Editing a minibinder against an Aureispira SET domain-containing protein

The starting design is a 63-residue minibinder that lays a helix and an extended tail across a SET domain-containing protein from an unclassified Aureispira. All structures and binding effects here are computed, not measured.

Target sequence: MSQQIPHIFVAHSTLHGQGVFTGAKINAGSIIEICPILYLPKNDIVALQTTIINDYYFEWGTNLDAGALALGYGSIYNHSFKPNAYYNVDMENNTLSIYALRTITPGDEITINYNGDPEDDSPLWFESK

Starting design: SALYRRLKSKGPTEDRIRRLLNMFKRDPAYVEAAARGASDEELVRLLEEWRKKNAALPKRDNR

Modelled complex:
Amino acid sequence: MSQQIPHIFVAHSTLHGQGVFTGAKINAGSIIEICPILYLPKNDIVALQTTIINDYYFEWGTNLDAGALALGYGSIYNHSFKPNAYYNVDMENNTLSIYALRTITPGDEITINYNGDPEDDSPLWFESK
Amino acid sequence: SALYRRLKSKGPTEDRIRRLLNMFKRDPAYVEAAARGASDEELVRLLEEWRKKNAALPKRDNR
Repeated sequence: MSQQIPHIFVAHSTLHGQGVFTGAKINAGSIIEICPILYLPKNDIVALQTTIINDYYFEWGTNLDAGALALGYGSIYNHSFKPNAYYNVDMENNTLSIYALRTITPGDEITINYNGDPEDDSPLWFESK
Repeated sequence: SALYRRLKSKGPTEDRIRRLLNMFKRDPAYVEAAARGASDEELVRLLEEWRKKNAALPKRDNR
């Protein structure tokens, strides 16, 4: 199953590369997007290490030893330590869903916390670059 | 903690363990069980059920 609310769009982000933005208000707690995932078996992960896909997939599975490339806009949402959104996954249905953590104002970039937990402010080690 | 030891026995690195535990502790099943003082054994069982359905983390090392 896939779903994307109207008025979200991809554009240049001041945070990083491209980002996902909204043209309309999004209420706290509401669903923003249900993204199907493209499953990446363990051997594919090794092969992808030298490609741009290595920067975009989620570690996936009970032991985090597989991967998932979130389709729709799911792999485009940028990181913030003060996010306005969060993700959940559904391993039975192979989806990754984006929800509003708080009300999002038109024009805002929609962001998640790459630590997983929206309140986890531990540094991302790639930021040391 | 019993949750930490369970995850460590499964092979994830320290960073991944921390991130998964922070996410699991926001799950309604954990919040309810912890509030009523559930045993470590029950909490580990809930973690295992949660992992089967929910264990996914953004890759942080490149973005």

The binder's second helix runs from target E59 and L64 to an acidic loop carrying D117, E119 and D120, which binder R18 and R26 engage. Binder residues 56 to 58 form a short strand alongside target E59, and the terminal R63 reaches target Y56 and Y114. Each design is compared with its parent, the best so far.

The first design makes R16Q and D61G, and is predicted to bind more tightly than the start. Q16 replaces a salt bridge to target E59 with a hydrogen bond and still rests against target L64. G61 gives up packing on target W125, while binder R18 gains a hydrogen bond to target N115. Glycine may let the tail settle more easily, but neither edit is tested alone. Both carry forward.

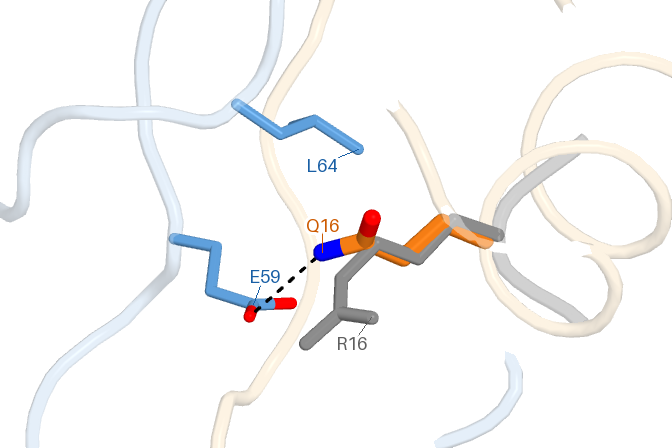
R16Q beside target E59 and L64, with the old side chain gray, the new one orange and target residues blue. In every panel, a dashed line is a polar contact in that particular model; the description keeps to bonds found in a majority of the models.

With P12L and L57I, the modelled interaction gains strength over the parent. L12 touches target N63, as proline did. I57 keeps the backbone hydrogen bond to target E59 and the contact with target L64, and now packs against E59 too. Isoleucine's preference for strands may contribute. This becomes the parent.

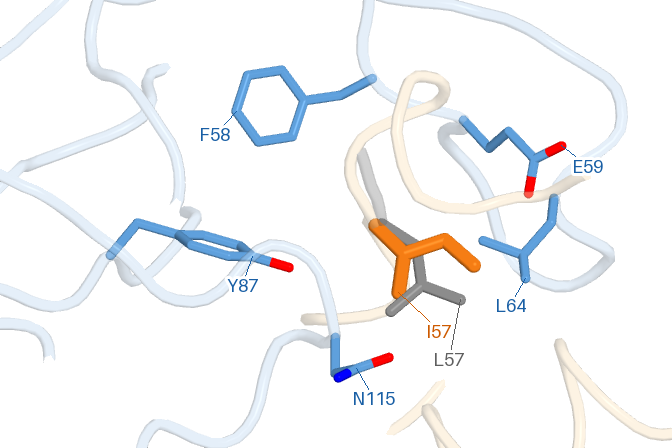
L57I with target F58, E59, L64, Y87 and N115.

The D15N and R51L design, set against the parent, is predicted to be a stronger binder. N15 meets target W125, where aspartate had no steady contact. L51 drops hydrogen bonds to target T62 and N63 but still packs on T62. Binder R19 gains a salt bridge to target E59 and contact with W125. Removing a negative charge facing an acidic target plausibly helps, and both edits stay.

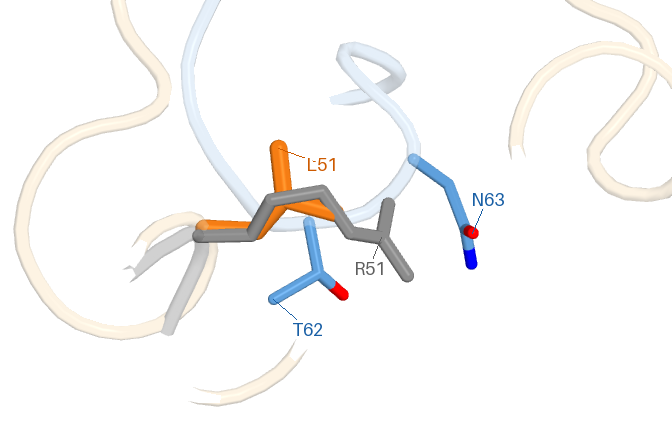
R51L beside target T62 and N63.

If L51R and G61D are made, restoring two original residues, the binder is expected to bind far worse. R51 recovers its hydrogen bonds, but D61 only grazes target L124, and binder R18 loses target S122. This supports keeping leucine and glycine without showing which matters more, and the parent stands.

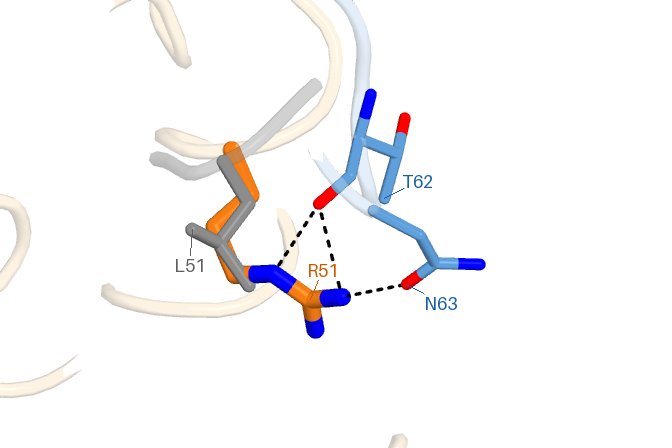
L51R beside target T62 and N63.

In the modelling, N22G with L51F appears to compromise binding severely. G22 loses asparagine's hydrogen bond to target D120, while F51 packs on target T62 just as leucine did. Glycine may also loosen the helix, which would fit binder Q16, R18 and M23 each losing a contact. Neither edit is kept.

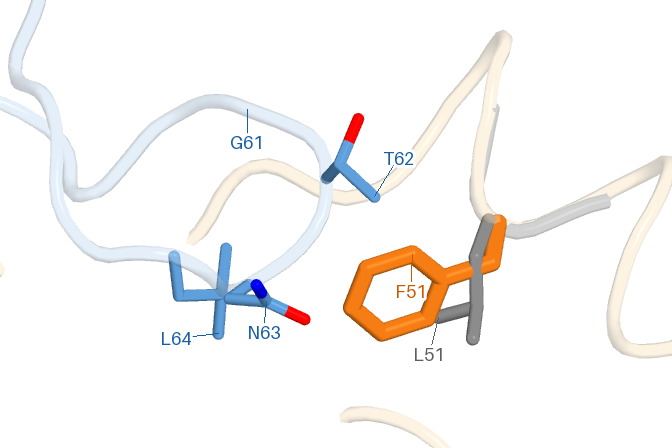
L51F with target G61, T62, N63 and L64.

With the parent as the baseline, R18L and R26V lower predicted affinity. L18 finds target W125 but forfeits hydrogen bonds to target N115 and S122 and the salt bridge to D120. V26 hardly reaches target D117, where arginine paired with both D117 and E119. Hydrocarbon seems a poor substitute for positive charge on this loop, and the design is dropped.

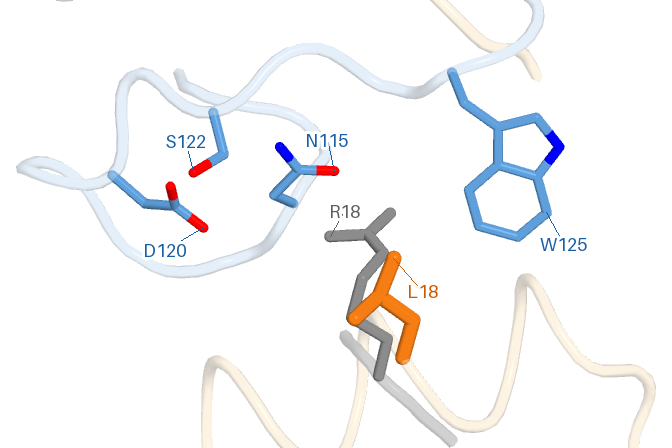
R18L with target N115, D120, S122 and W125.

Next come L12F and N54S, which leave the modelled binder much looser than the parent. F12 touches target N63 as well as L64, and S54 adds a hydrogen bond to the backbone of target V89. However, binder R18 loses target S122 and binder R19 loses its salt bridge, so the local gains may come at the expense of the helix's seating. The parent is unchanged.

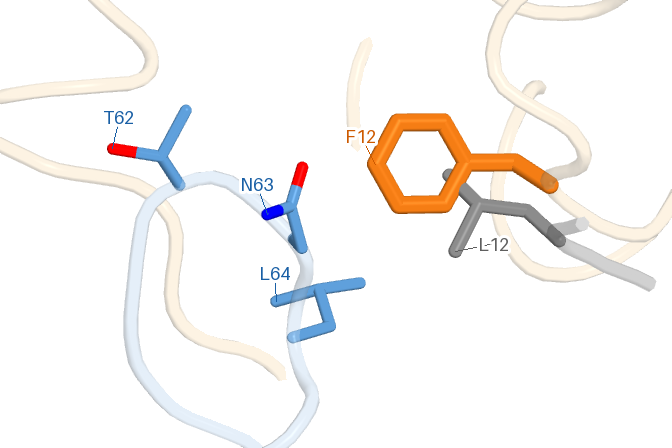
L12F beside target T62, N63 and L64.

With A55M and R63L, the predicted interaction loses a great deal of strength, and no reliable complex emerges. In the parent, A55 makes a backbone hydrogen bond with target G61, while R63 lies against target Y56 and I76 and hydrogen-bonds to H16, S75 and Y114. Leucine cannot supply arginine's polar tip, though methionine could also be responsible. Both are discarded.

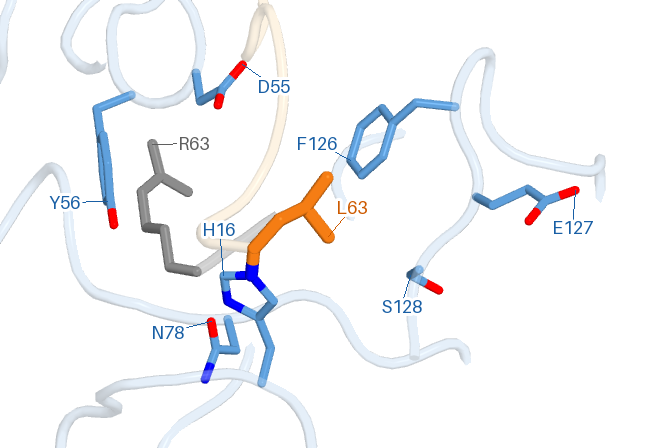
R63L with target H16, D55, Y56, N78 and F126.

The A55L and K59E design is expected to be a much weaker binder than the parent, and its placement is also uncertain. Binder K59 normally packs against target Y57 and E59, so glutamate would put like charges together. Leucine may separately crowd the spot where alanine meets target G61. The parent stays.

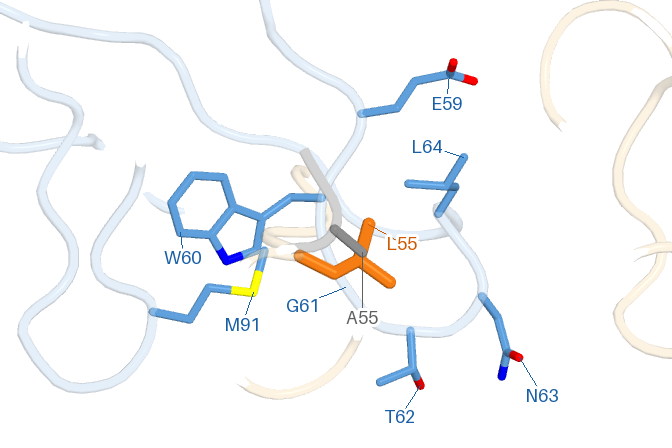
A55L overlaid on the parent's pose, with target E59, W60, G61, T62 and M91.

If N15Y and K59R are made, the binder is predicted to bind far worse. Y15 adds contacts with target N115 and L124, and R59 gains hydrogen bonds to target N54 and a salt bridge to target E59. Meanwhile binder R19 loses both E59 and target W125, and binder R18 loses N115. The larger side chains may be displacing R19 from its partners. Neither carries forward.

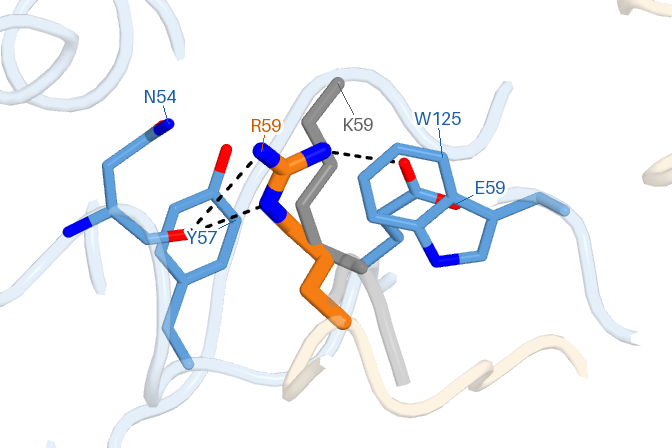
K59R with target N54, Y57, E59 and W125.

R18L paired with R26A appears to weaken computed binding sharply. L18 now has no steady partner, and A26 only brushes target D117, so the salt bridges to the acidic loop are gone again. This differs from the earlier R18L design only at position 26, suggesting that alanine serves even less well than valine there. It too is set aside.

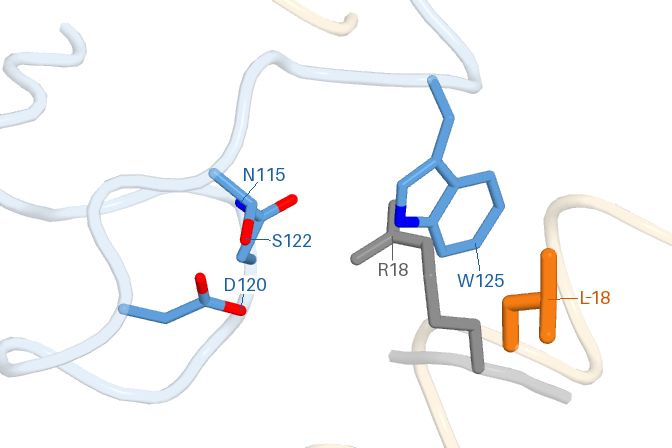
R18L with target N115, D120, S122 and W125.

Relative to the parent, R18M and K59E greatly lower predicted affinity, leaving no dependable binding pose. Methionine cannot form the salt bridge to target D120, and the new glutamate would again face target E59. Both K59E designs behave this way, which implicates charge reversal without isolating it. The parent is retained.

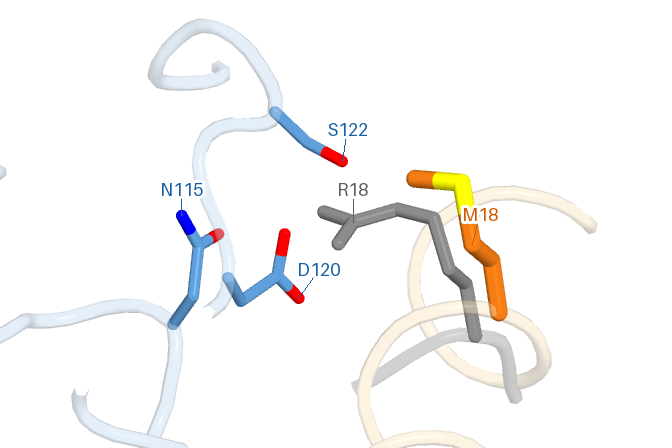
R18M overlaid on the parent's pose, with target N115, D120 and S122.

With L20I and I57M, the binder is predicted to be looser than the parent. Both residues still touch target L64, and M57 preserves the backbone bond to target E59. Binder R18 loses its packing on target S122, but the contacts do little to explain the result. The edits are dropped.

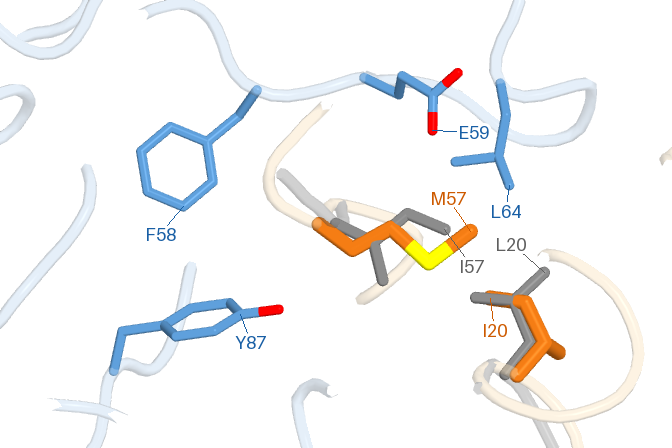
L20I and I57M with target F58, E59, L64 and Y87.

Under R19L and P58F, the modelled interaction is far weaker than the parent's. L19 keeps only target N115, losing the salt bridge to target E59, the hydrogen bond to the Y114 backbone and contact with W125. The new phenylalanine touches target F58 and Y114 but misses Y87, so it may fit this aromatic cluster less well than proline. Neither is adopted.

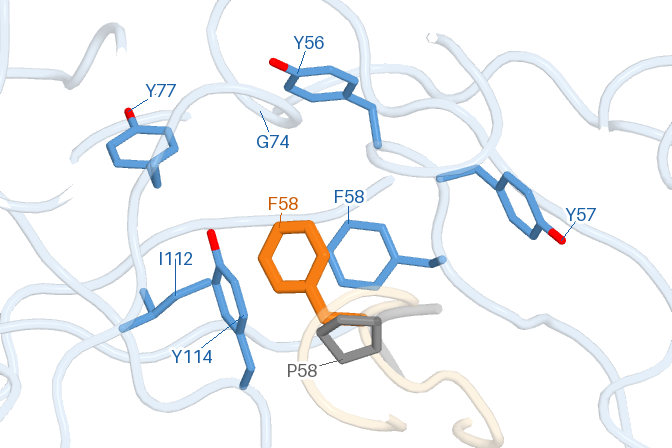
P58F with target Y56, Y57, F58, Y77 and Y114.

The I57N and R63K design is predicted to be a much weaker binder, with no trustworthy placement on the target. Asparagine puts a polar group where isoleucine covered target L64. Lysine keeps the charge at position 63 but lacks arginine's broad hydrogen-bonding head. Either could be the cause, and the parent remains.

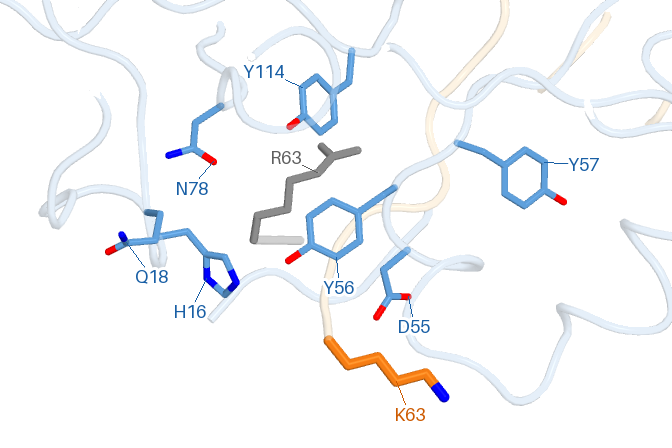
R63K overlaid on the parent's pose, with target H16, D55, Y56, N78 and Y114.

If P58E and R63I are made, the binder is expected to bind far worse, and its position cannot be assigned with confidence. Glutamate would bring charge among target F58, Y87 and Y114, while isoleucine cannot make arginine's side-chain hydrogen bonds. This design is also discarded.

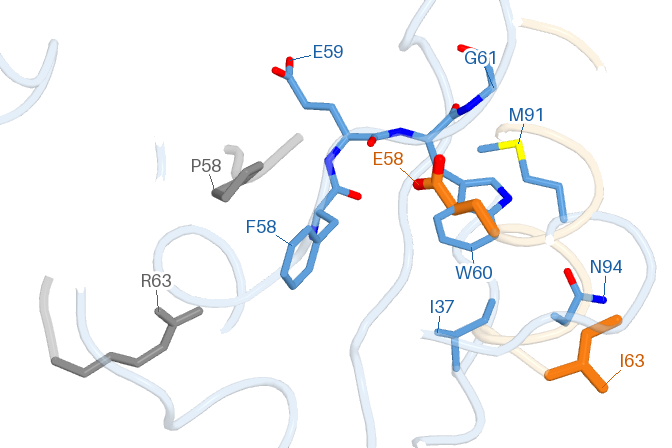
P58E and R63I overlaid on the parent's pose, with target F58, E59, W60, G61 and M91.

The best design overall is the third, carrying P12L, D15N, R16Q, R51L, L57I and D61G. It is predicted to bind far better than the start, with a confidently modelled interface.

Final design: SALYRRLKSKGLTENQIRRLLNMFKRDPAYVEAAARGASDEELVRLLEEWLKKNAAIPKRGNR

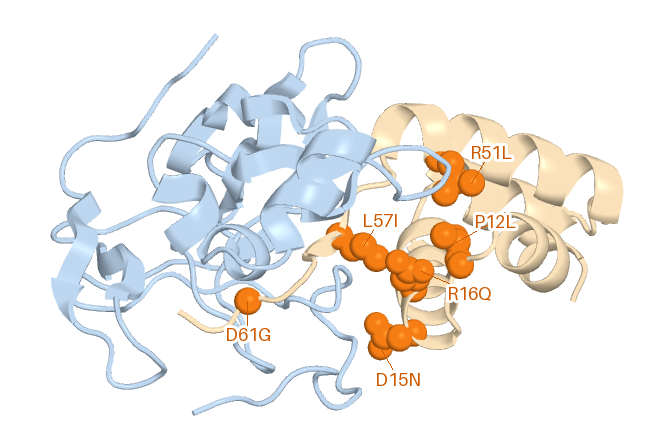
The whole final complex, with the target pale blue, the binder pale orange and side chains that differ from the start as orange spheres.

Because the edits come in pairs, single-position preferences remain inferences. On the binder's helix, the predictions favor arginines at 18 and 26 for the target's acidic loop, N22 for target D120, and R19 spanning target E59, Y114 and W125. Neutral polar residues suit binder positions 15 and 16. Aliphatic side chains fit against target T62 and L64, with leucine at binder positions 12, 20 and 51 and isoleucine at 57.

Along the binder's tail, the predictions favor a small residue at 55, intact backbone pairing, proline at 58 in the aromatic cluster, lysine at 59, glycine at 61 and arginine at 63. They argue against stripping positive charge from beside the acidic loop, adding acids at 58 or 59, and enlarging side chains for new contacts while R18 and R19 lose theirs.